A minibinder against an immunity protein 40 domain

A tryptophan in a loop is the most distinctive residue of this site, which otherwise consists of an N-terminal helix and the loops around it. The target is an immunity protein 40 domain-containing protein from Burkholderiales, possibly just one domain of it. All structures and binding outcomes here are computed, and none is measured.

Target sequence: MSISKVLELYARSGRSLIDNGLNEAALPIAVAETALELFAQQRWRVLGGDVYHLTEDGRFESTYEDWFYEGDDVDASITVARDFIRSLNGRTGYVVFVVAEK

Starting binder, 70 residues: DEERKFYELARGLLFALMRNDLGEAKKFLRALFEFIKNVKDEEAKREFIKALRAVKERYPELVEKIEKEL

The predicted pose of the binder on its target:
């Protein structure tokens, strides 16, 4: 169900951080709230995330903006993440989510 | 459980394609073919095929190259 839509979102919008030595994928900030809705539908806890910008040569650099959630409640984790994403005020950039199953 | 297994395989394929690791992508695609073949629930099978199509459409040239080697 929504797990397929998570894959579709990352396939459509995801960008690899392999050049940064990380087996992670970033999503544009513009689609981050869509991702959170899908994670919530899967009942996945969002443990936190990190913000990146692309440099002129197409490499990611950390902005050192991050958040984390240490609780065990899915809905709370989504709310914390959503508030953080909204605090970025619609600027350009990318987010790497750290997500836990249940 | 089947949905979880599908996701792990499909995510592996997607991330391998993102980093242009064709060897790993081929391994995951073989595993996905075998997994989907054995799914009994026809509606679930259709959903898995649909999701896999989205991955293939993002990297059509790489996937075509890998499929010719299967």
């Amino acid at each position: 169900m929504s797990i397929s839509k998570v894959l579709e979102l990352y396939a459509r919008s995801g960008r690899s951080l392999i050049d940064n030595g990380l087996n992670e994928a970033a999503l544009p900030i513009a689609v981050a709230e869509t991702a959170l809705e899908l994670f919530a539908q899967q009942r996945w806890r969002v443990l936190g995330g990190d913000v990146y910008h692309l440099t002129e040569d197409g490499r990611f650099e950390s902005t050192y903006e991050d958040w984390f959630y240490e609780g065990d409640d899915v809905d709370a984790s989504i709310t914390v993440a959503r508030d953080f994403i909204r605090s970025l005020n619609g600027r350009t950039g990318y987010v790497v989510f750290v997500v836990a199953e249940k | 459980d089947e949905e979880r297994k599908f996701y792990e395989l499909a995510r592996g394929l997607l991330f391998a394609l993102m980093r242009n690791d064709l060897g790993e992508a081929k391994k995951f695609l073989r595993a996905l073919f075998e997994f989907i073949k054995n799914v009994k629930d026809e509606e679930a099978k259709r959903e898995f095929i649909k999701a896999l199509r989205a991955v293939k459409e993002r990297y059509p040239e790489l996937v075509e190259k890998i499929e010719k080697e299967l």

The binder presents helices 1 and 3 to the site. Each variant is made from, and compared with, the best design so far, called the parent. Residues belong to the binder unless marked as the target's.

We begin with R11→W in helix 1 and A51→M in helix 3. R11 grazes target L7, and A51 sits against target S4. The pair is predicted to impair recognition severely and is dropped. No reliable pose emerges, so crowding by the larger side chains is only a guess.

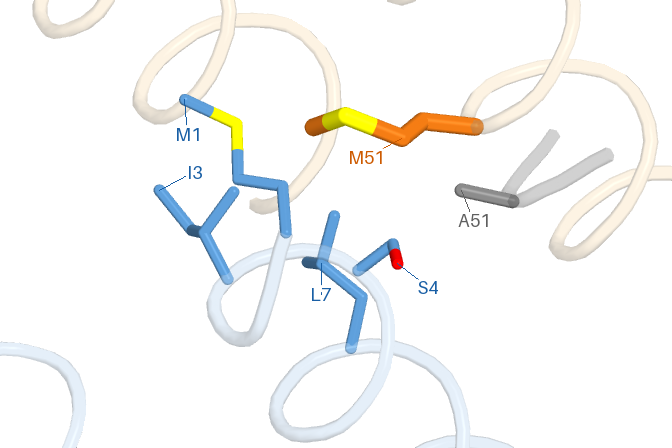
A51→M near target M1, I3, S4 and L7, with the old side chain gray, the new one orange and target residues blue. The close-ups each come from a single predicted structure, whose polar contacts are dashed; the discussion ignores those that don't recur across predictions.

F6→V and M18→K both alter helix 1, where F6 contacts target L7 and M18 lies against target Y10, G14 and A25. The modelled interface is about as good as the parent's, and the parent stays. The pose shifts, with V6 meeting target I3 and K18 hydrogen-bonding to the backbone of target G14. New packing by R11 and F15 may offset what is lost.

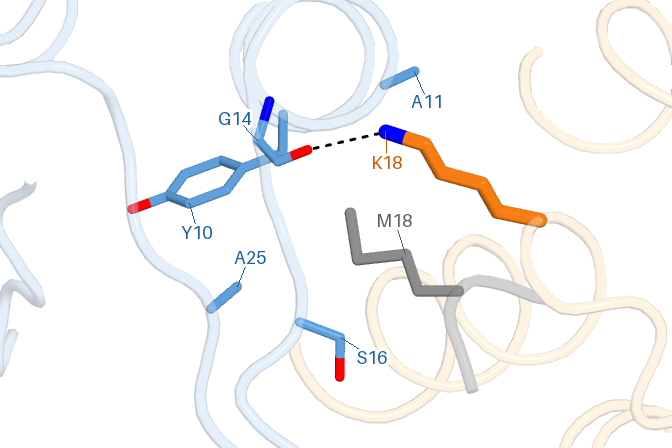
M18→K with target Y10, A11, G14, S16 and A25.

In helix 3, A51→Q enlarges the residue facing target S4, while R58→A removes an arginine that leans on target A11 and hydrogen-bonds to its backbone. I expect weaker binding, and neither change is kept. Q51 still touches target S4, but A58 hardly reaches target A11, making the lost arginine the likelier cause.

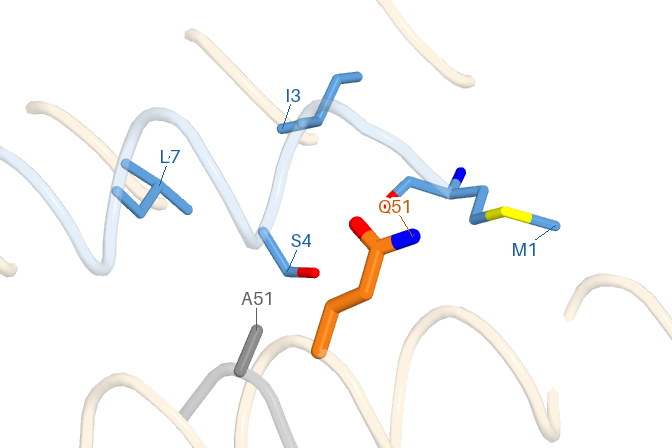
A51→Q beside target M1, I3, S4 and L7.

L14→W replaces a helix 1 leucine resting on target Y10 and A11, and K50→M a helix 3 lysine with no steady partner. Put simply, this binder is predicted to stick less tightly and is set aside. W14 keeps the leucine's partners and adds target A25, which F15 and M18 lose. The big ring may be displacing its neighbours.

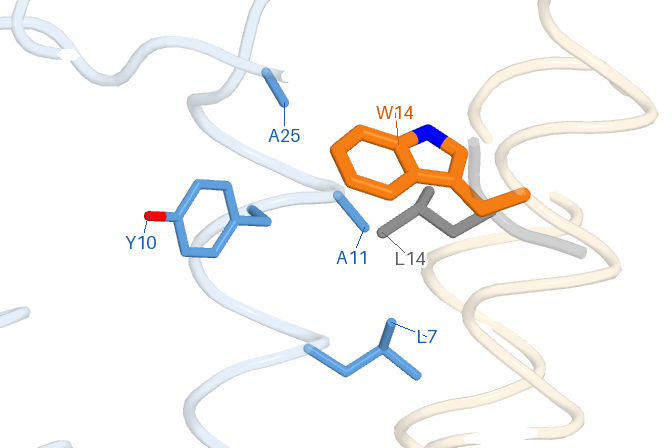
L14→W among target L7, Y10, A11 and A25.

A10→Y alters a helix 1 alanine lying against target L7, and R58→Q replaces the arginine bonded to target A11. With both introduced, the forecast is severe impairment, so the parent stands. There is no dependable pose to inspect, though a tyrosine may simply not fit where the alanine does.

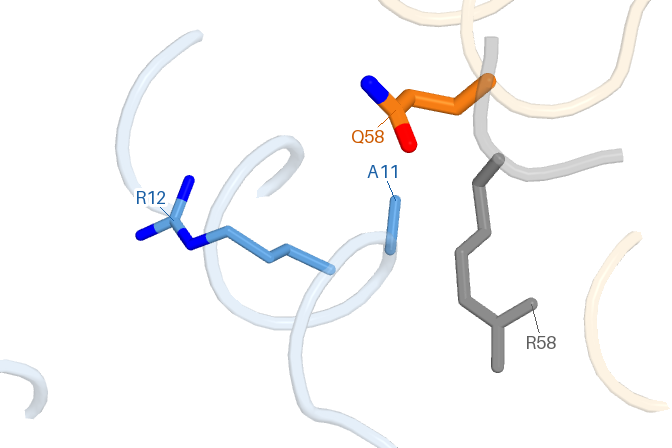
R58→Q next to target A11 and R12.

Y7→A removes a helix 1 ring nestled among target I3, V6, L7 and W44, and comes with A51→Q opposite target S4. The computed verdict is a large loss, and both are discarded. The binder cannot be placed with confidence. I suspect the missing ring, since the earlier variant containing A51→Q retains a pose.

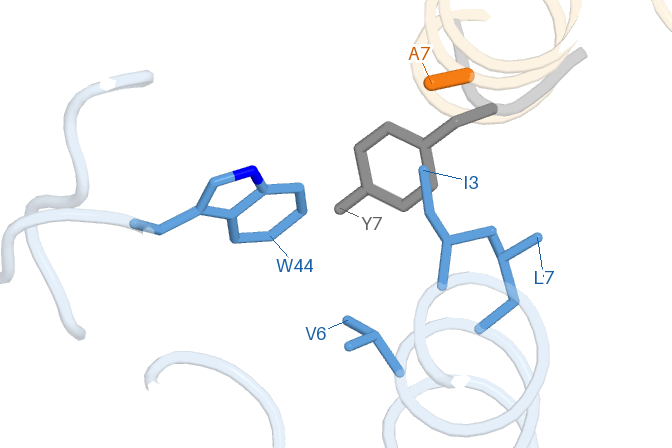
Y7→A, laid onto the parent's pose, with target I3, V6, L7 and W44.

F15→M exchanges a helix 1 ring that touches target A25, while K50→R alters a residue without steady target contact. Per the model, the pair probably enhances recognition, and this becomes the parent. M15 reaches target E24 as well as A25, and R50 stays unengaged. A flexible chain may follow this loop better than a ring, although neither change is tested alone.

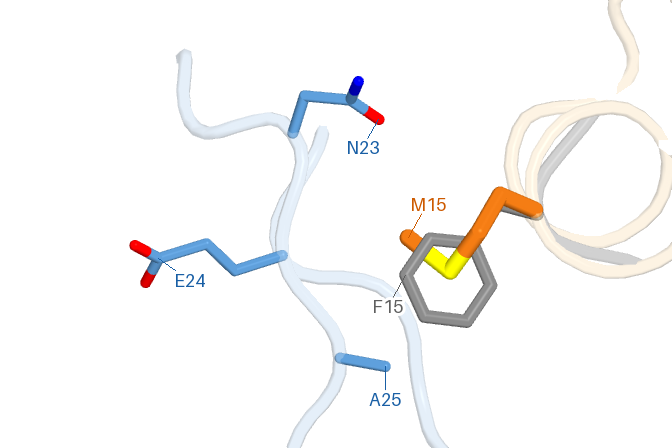
F15→M beside target N23, E24 and A25.

L9→I in helix 1 and L62→Q in helix 4 replace leucines that make no lasting contact with the target. The predicted interface is better than the parent's, so both are carried forward. Neither new residue engages the target, and the contacts do not explain the gain.

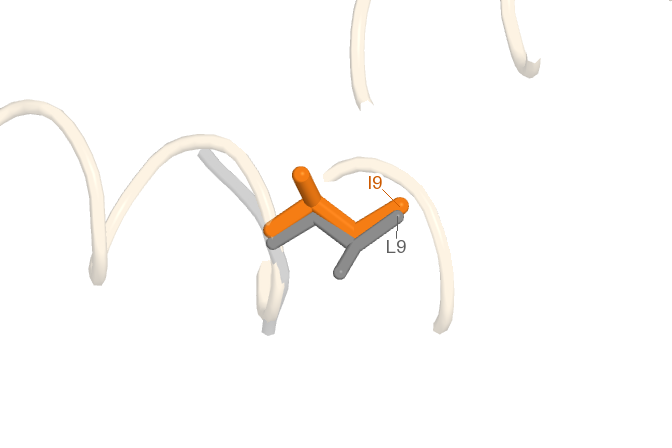
L9→I, with no target residue near enough to draw.

E3→A trims a helix 1 glutamate lying against target I3, and R58→L replaces the arginine resting on target A11. I expect much weaker binding, and the parent is retained. Without a trustworthy pose, I cannot tell which of the long, charged side chains is missed more.

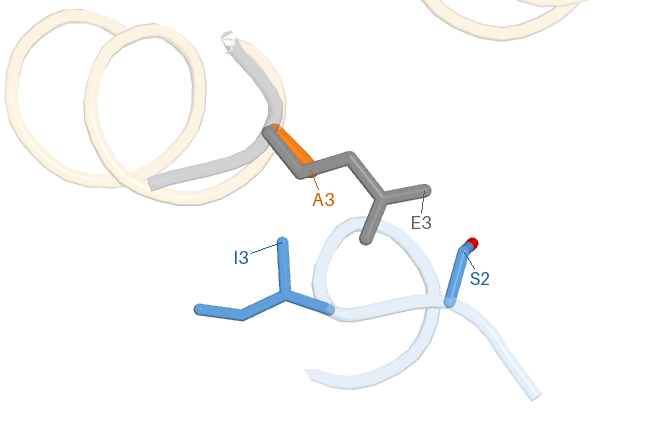
E3→A, laid onto the parent's pose, with target S2 and I3.

E3→R and R19→E reverse charges at opposite ends of helix 1. E3 touches target I3, while R19 contacts target I18 and hydrogen-bonds to target N23. In short, the modelled grip loosens, and the variant is dropped. R3 only brushes target I3, E19 keeps target I18 but lacks the hydrogen bond, and M15 leaves target A25. Either reversal could be responsible.

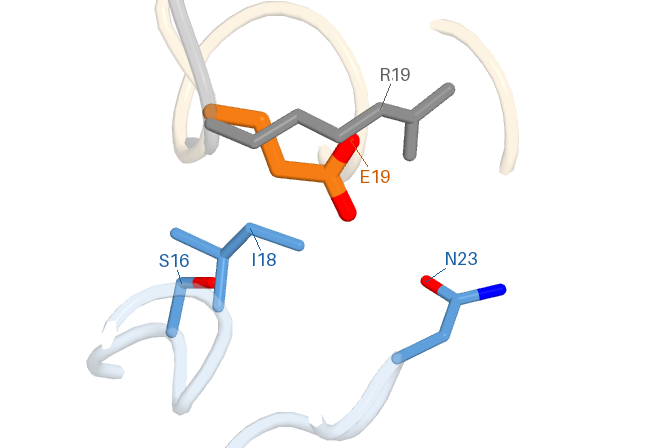
R19→E with target S16, I18 and N23.

F6→I removes the ring against target L7, and I36→L alters a helix 2 residue with no steady target partner. With these in place, binding is predicted to improve, giving a new parent. Neither new side chain holds the target, but F48 in helix 3 now meets target I3 and S4, and M18 gains target Y10. V55 leaves target L7, and R58 no longer packs against target A11, though it bonds to the backbone there. Perhaps the smaller residue at position 6 lets the helices settle differently.

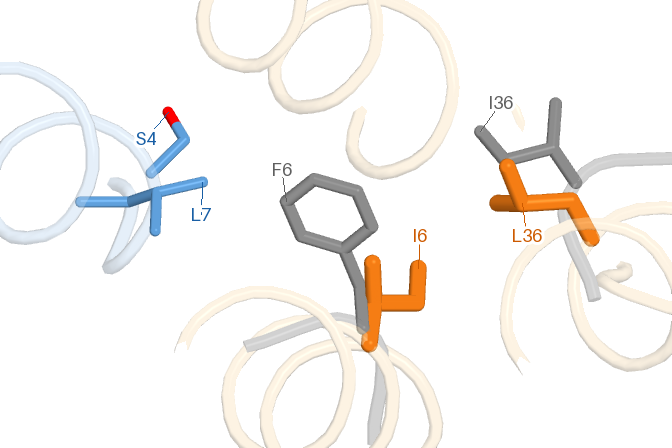
F6→I and I36→L, shown with target S4 and L7.

Next come E3→A and F48→I. In this parent, E3 touches target I3 and hydrogen-bonds to its backbone and to target S2, while F48 covers target I3, S4 and L7. The computed result is a heavy loss, and neither is kept. A3 still touches target I3 but forms no hydrogen bonds, and I48 falls out of contact. New salt bridges from R4 and R11 apparently cannot compensate.

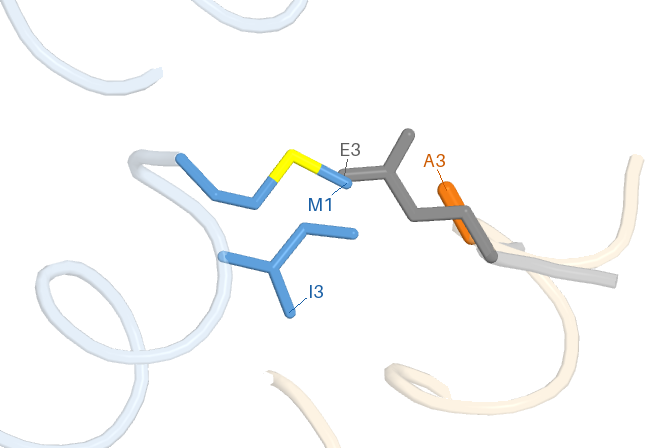
E3→A with target M1 and I3, the parent laid onto the new pose.

E47→V and L52→K both lie in helix 3, where E47 hydrogen-bonds to target S2 and L52 skims target L7. The model suggests impaired recognition, so the parent stays. V47 meets target I3, against which E3 and F48 no longer pack, and K52 finds no partner. The lost hydrogen bond may matter, or the lysine may disturb the binder's own packing.

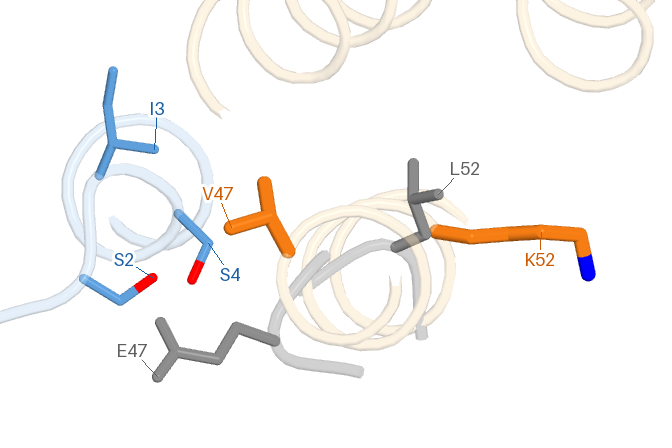
E47→V and L52→K with target S2, I3 and S4, the parent laid onto the new pose.

E3→F replaces the glutamate bonded to target S2 and I3, and R58→K the arginine bonded to the backbone of target A11 and G14. The computed interface is far worse than the parent's, and both are rejected. F3 lies against target M1 and I3, K58 touches target A11, and F48 loses target I3 and S4. Packing seems a poor substitute for hydrogen bonds at the ends of the target helix.

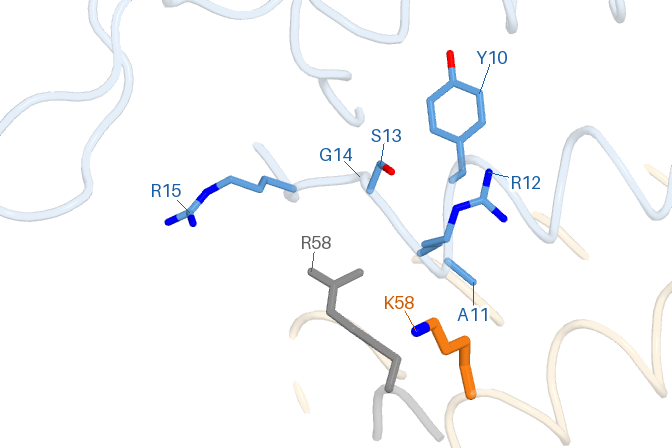
R58→K alongside target Y10, A11, R12, S13, G14 and R15.

R11→N shortens a residue now salt-bridged to target E101, and F48→S removes the ring over target I3, S4 and L7. My expectation is much weaker binding, so the parent is unchanged. N11 only grazes target L7, and S48 has no steady contact. Losing the charge pair and losing hydrophobic cover could both contribute.

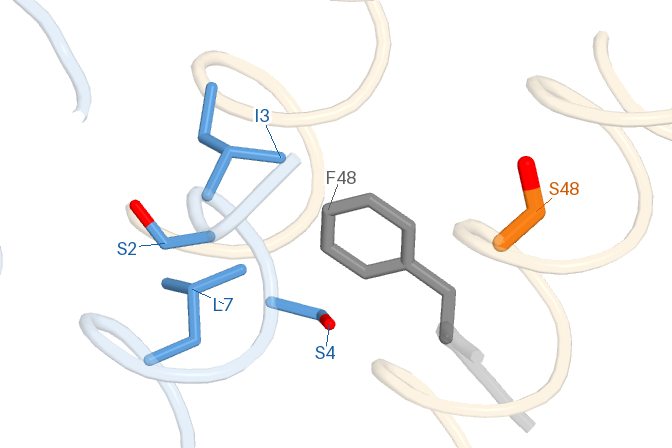
F48→S near target S2, I3, S4 and L7.

F48→L puts an aliphatic chain in place of that same ring, and E57→D shortens a helix 3 glutamate paired with target R12. Plainly put, the binder is predicted to hold far less tightly, and the pair is dropped. Neither new residue stays in contact, and A51 leaves target S4. Both changes conserve general chemistry, so reach may be what is lacking.

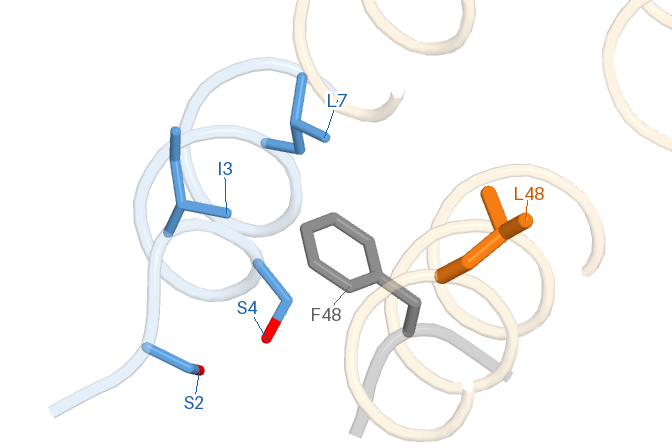
F48→L near target S2, I3, S4 and L7.

Y7→A takes the ring away from target I3, V6, L7 and W44, while E57→D again shortens the partner of target R12. If both are introduced, the prediction is severe impairment, and the parent remains. No credible pose is found, as in the other variant with Y7→A, which points to the tyrosine without isolating it.

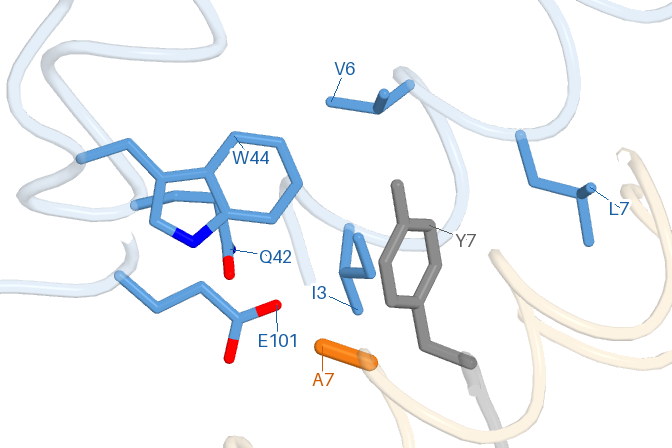
Y7→A with target I3, V6, L7, Q42, W44 and E101.

The best design overall carries F6→I, L9→I, F15→M, I36→L, K50→R and L62→Q. It is predicted to bind far better than the start, with a confidently modelled interface.

Final sequence: DEERKIYEIARGLLMALMRNDLGEAKKFLRALFEFLKNVKDEEAKREFIRALRAVKERYPEQVEKIEKEL

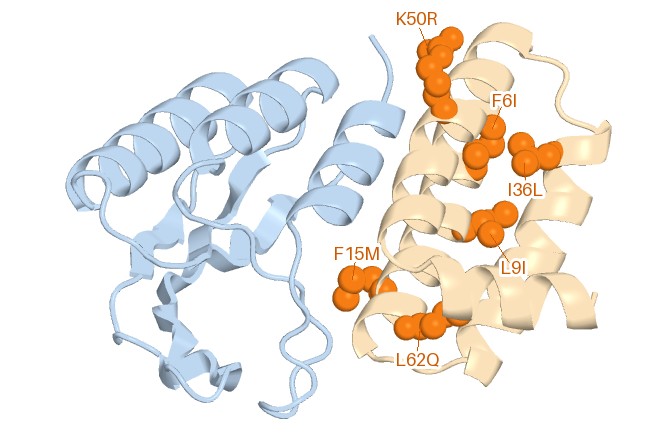
The final complex, with the target pale blue, the binder pale orange and side chains that differ from the start as orange spheres.

The predictions favor hydrophobic cover along the target helix, with aromatic Y7 against target I3, V6, L7 and W44, and aromatic F48 over target I3, S4 and L7. Around these they favor small residues at 10 and 51, leucine at 14, and flexible methionine at 15 beside target A25. Position 18 appears more tolerant.

At the rim, they favor long polar side chains: E3 and E47 at target S2, R58 at the backbone of target A11 and G14, R19 at target N23, and salt bridges from R11 to target E101 and from E57 to target R12. They argue against removing either ring, adding bulk at 10, 14 or 51, or giving up those polar contacts, even through conservative changes. Since every variant pairs two changes, each single-position preference remains an inference.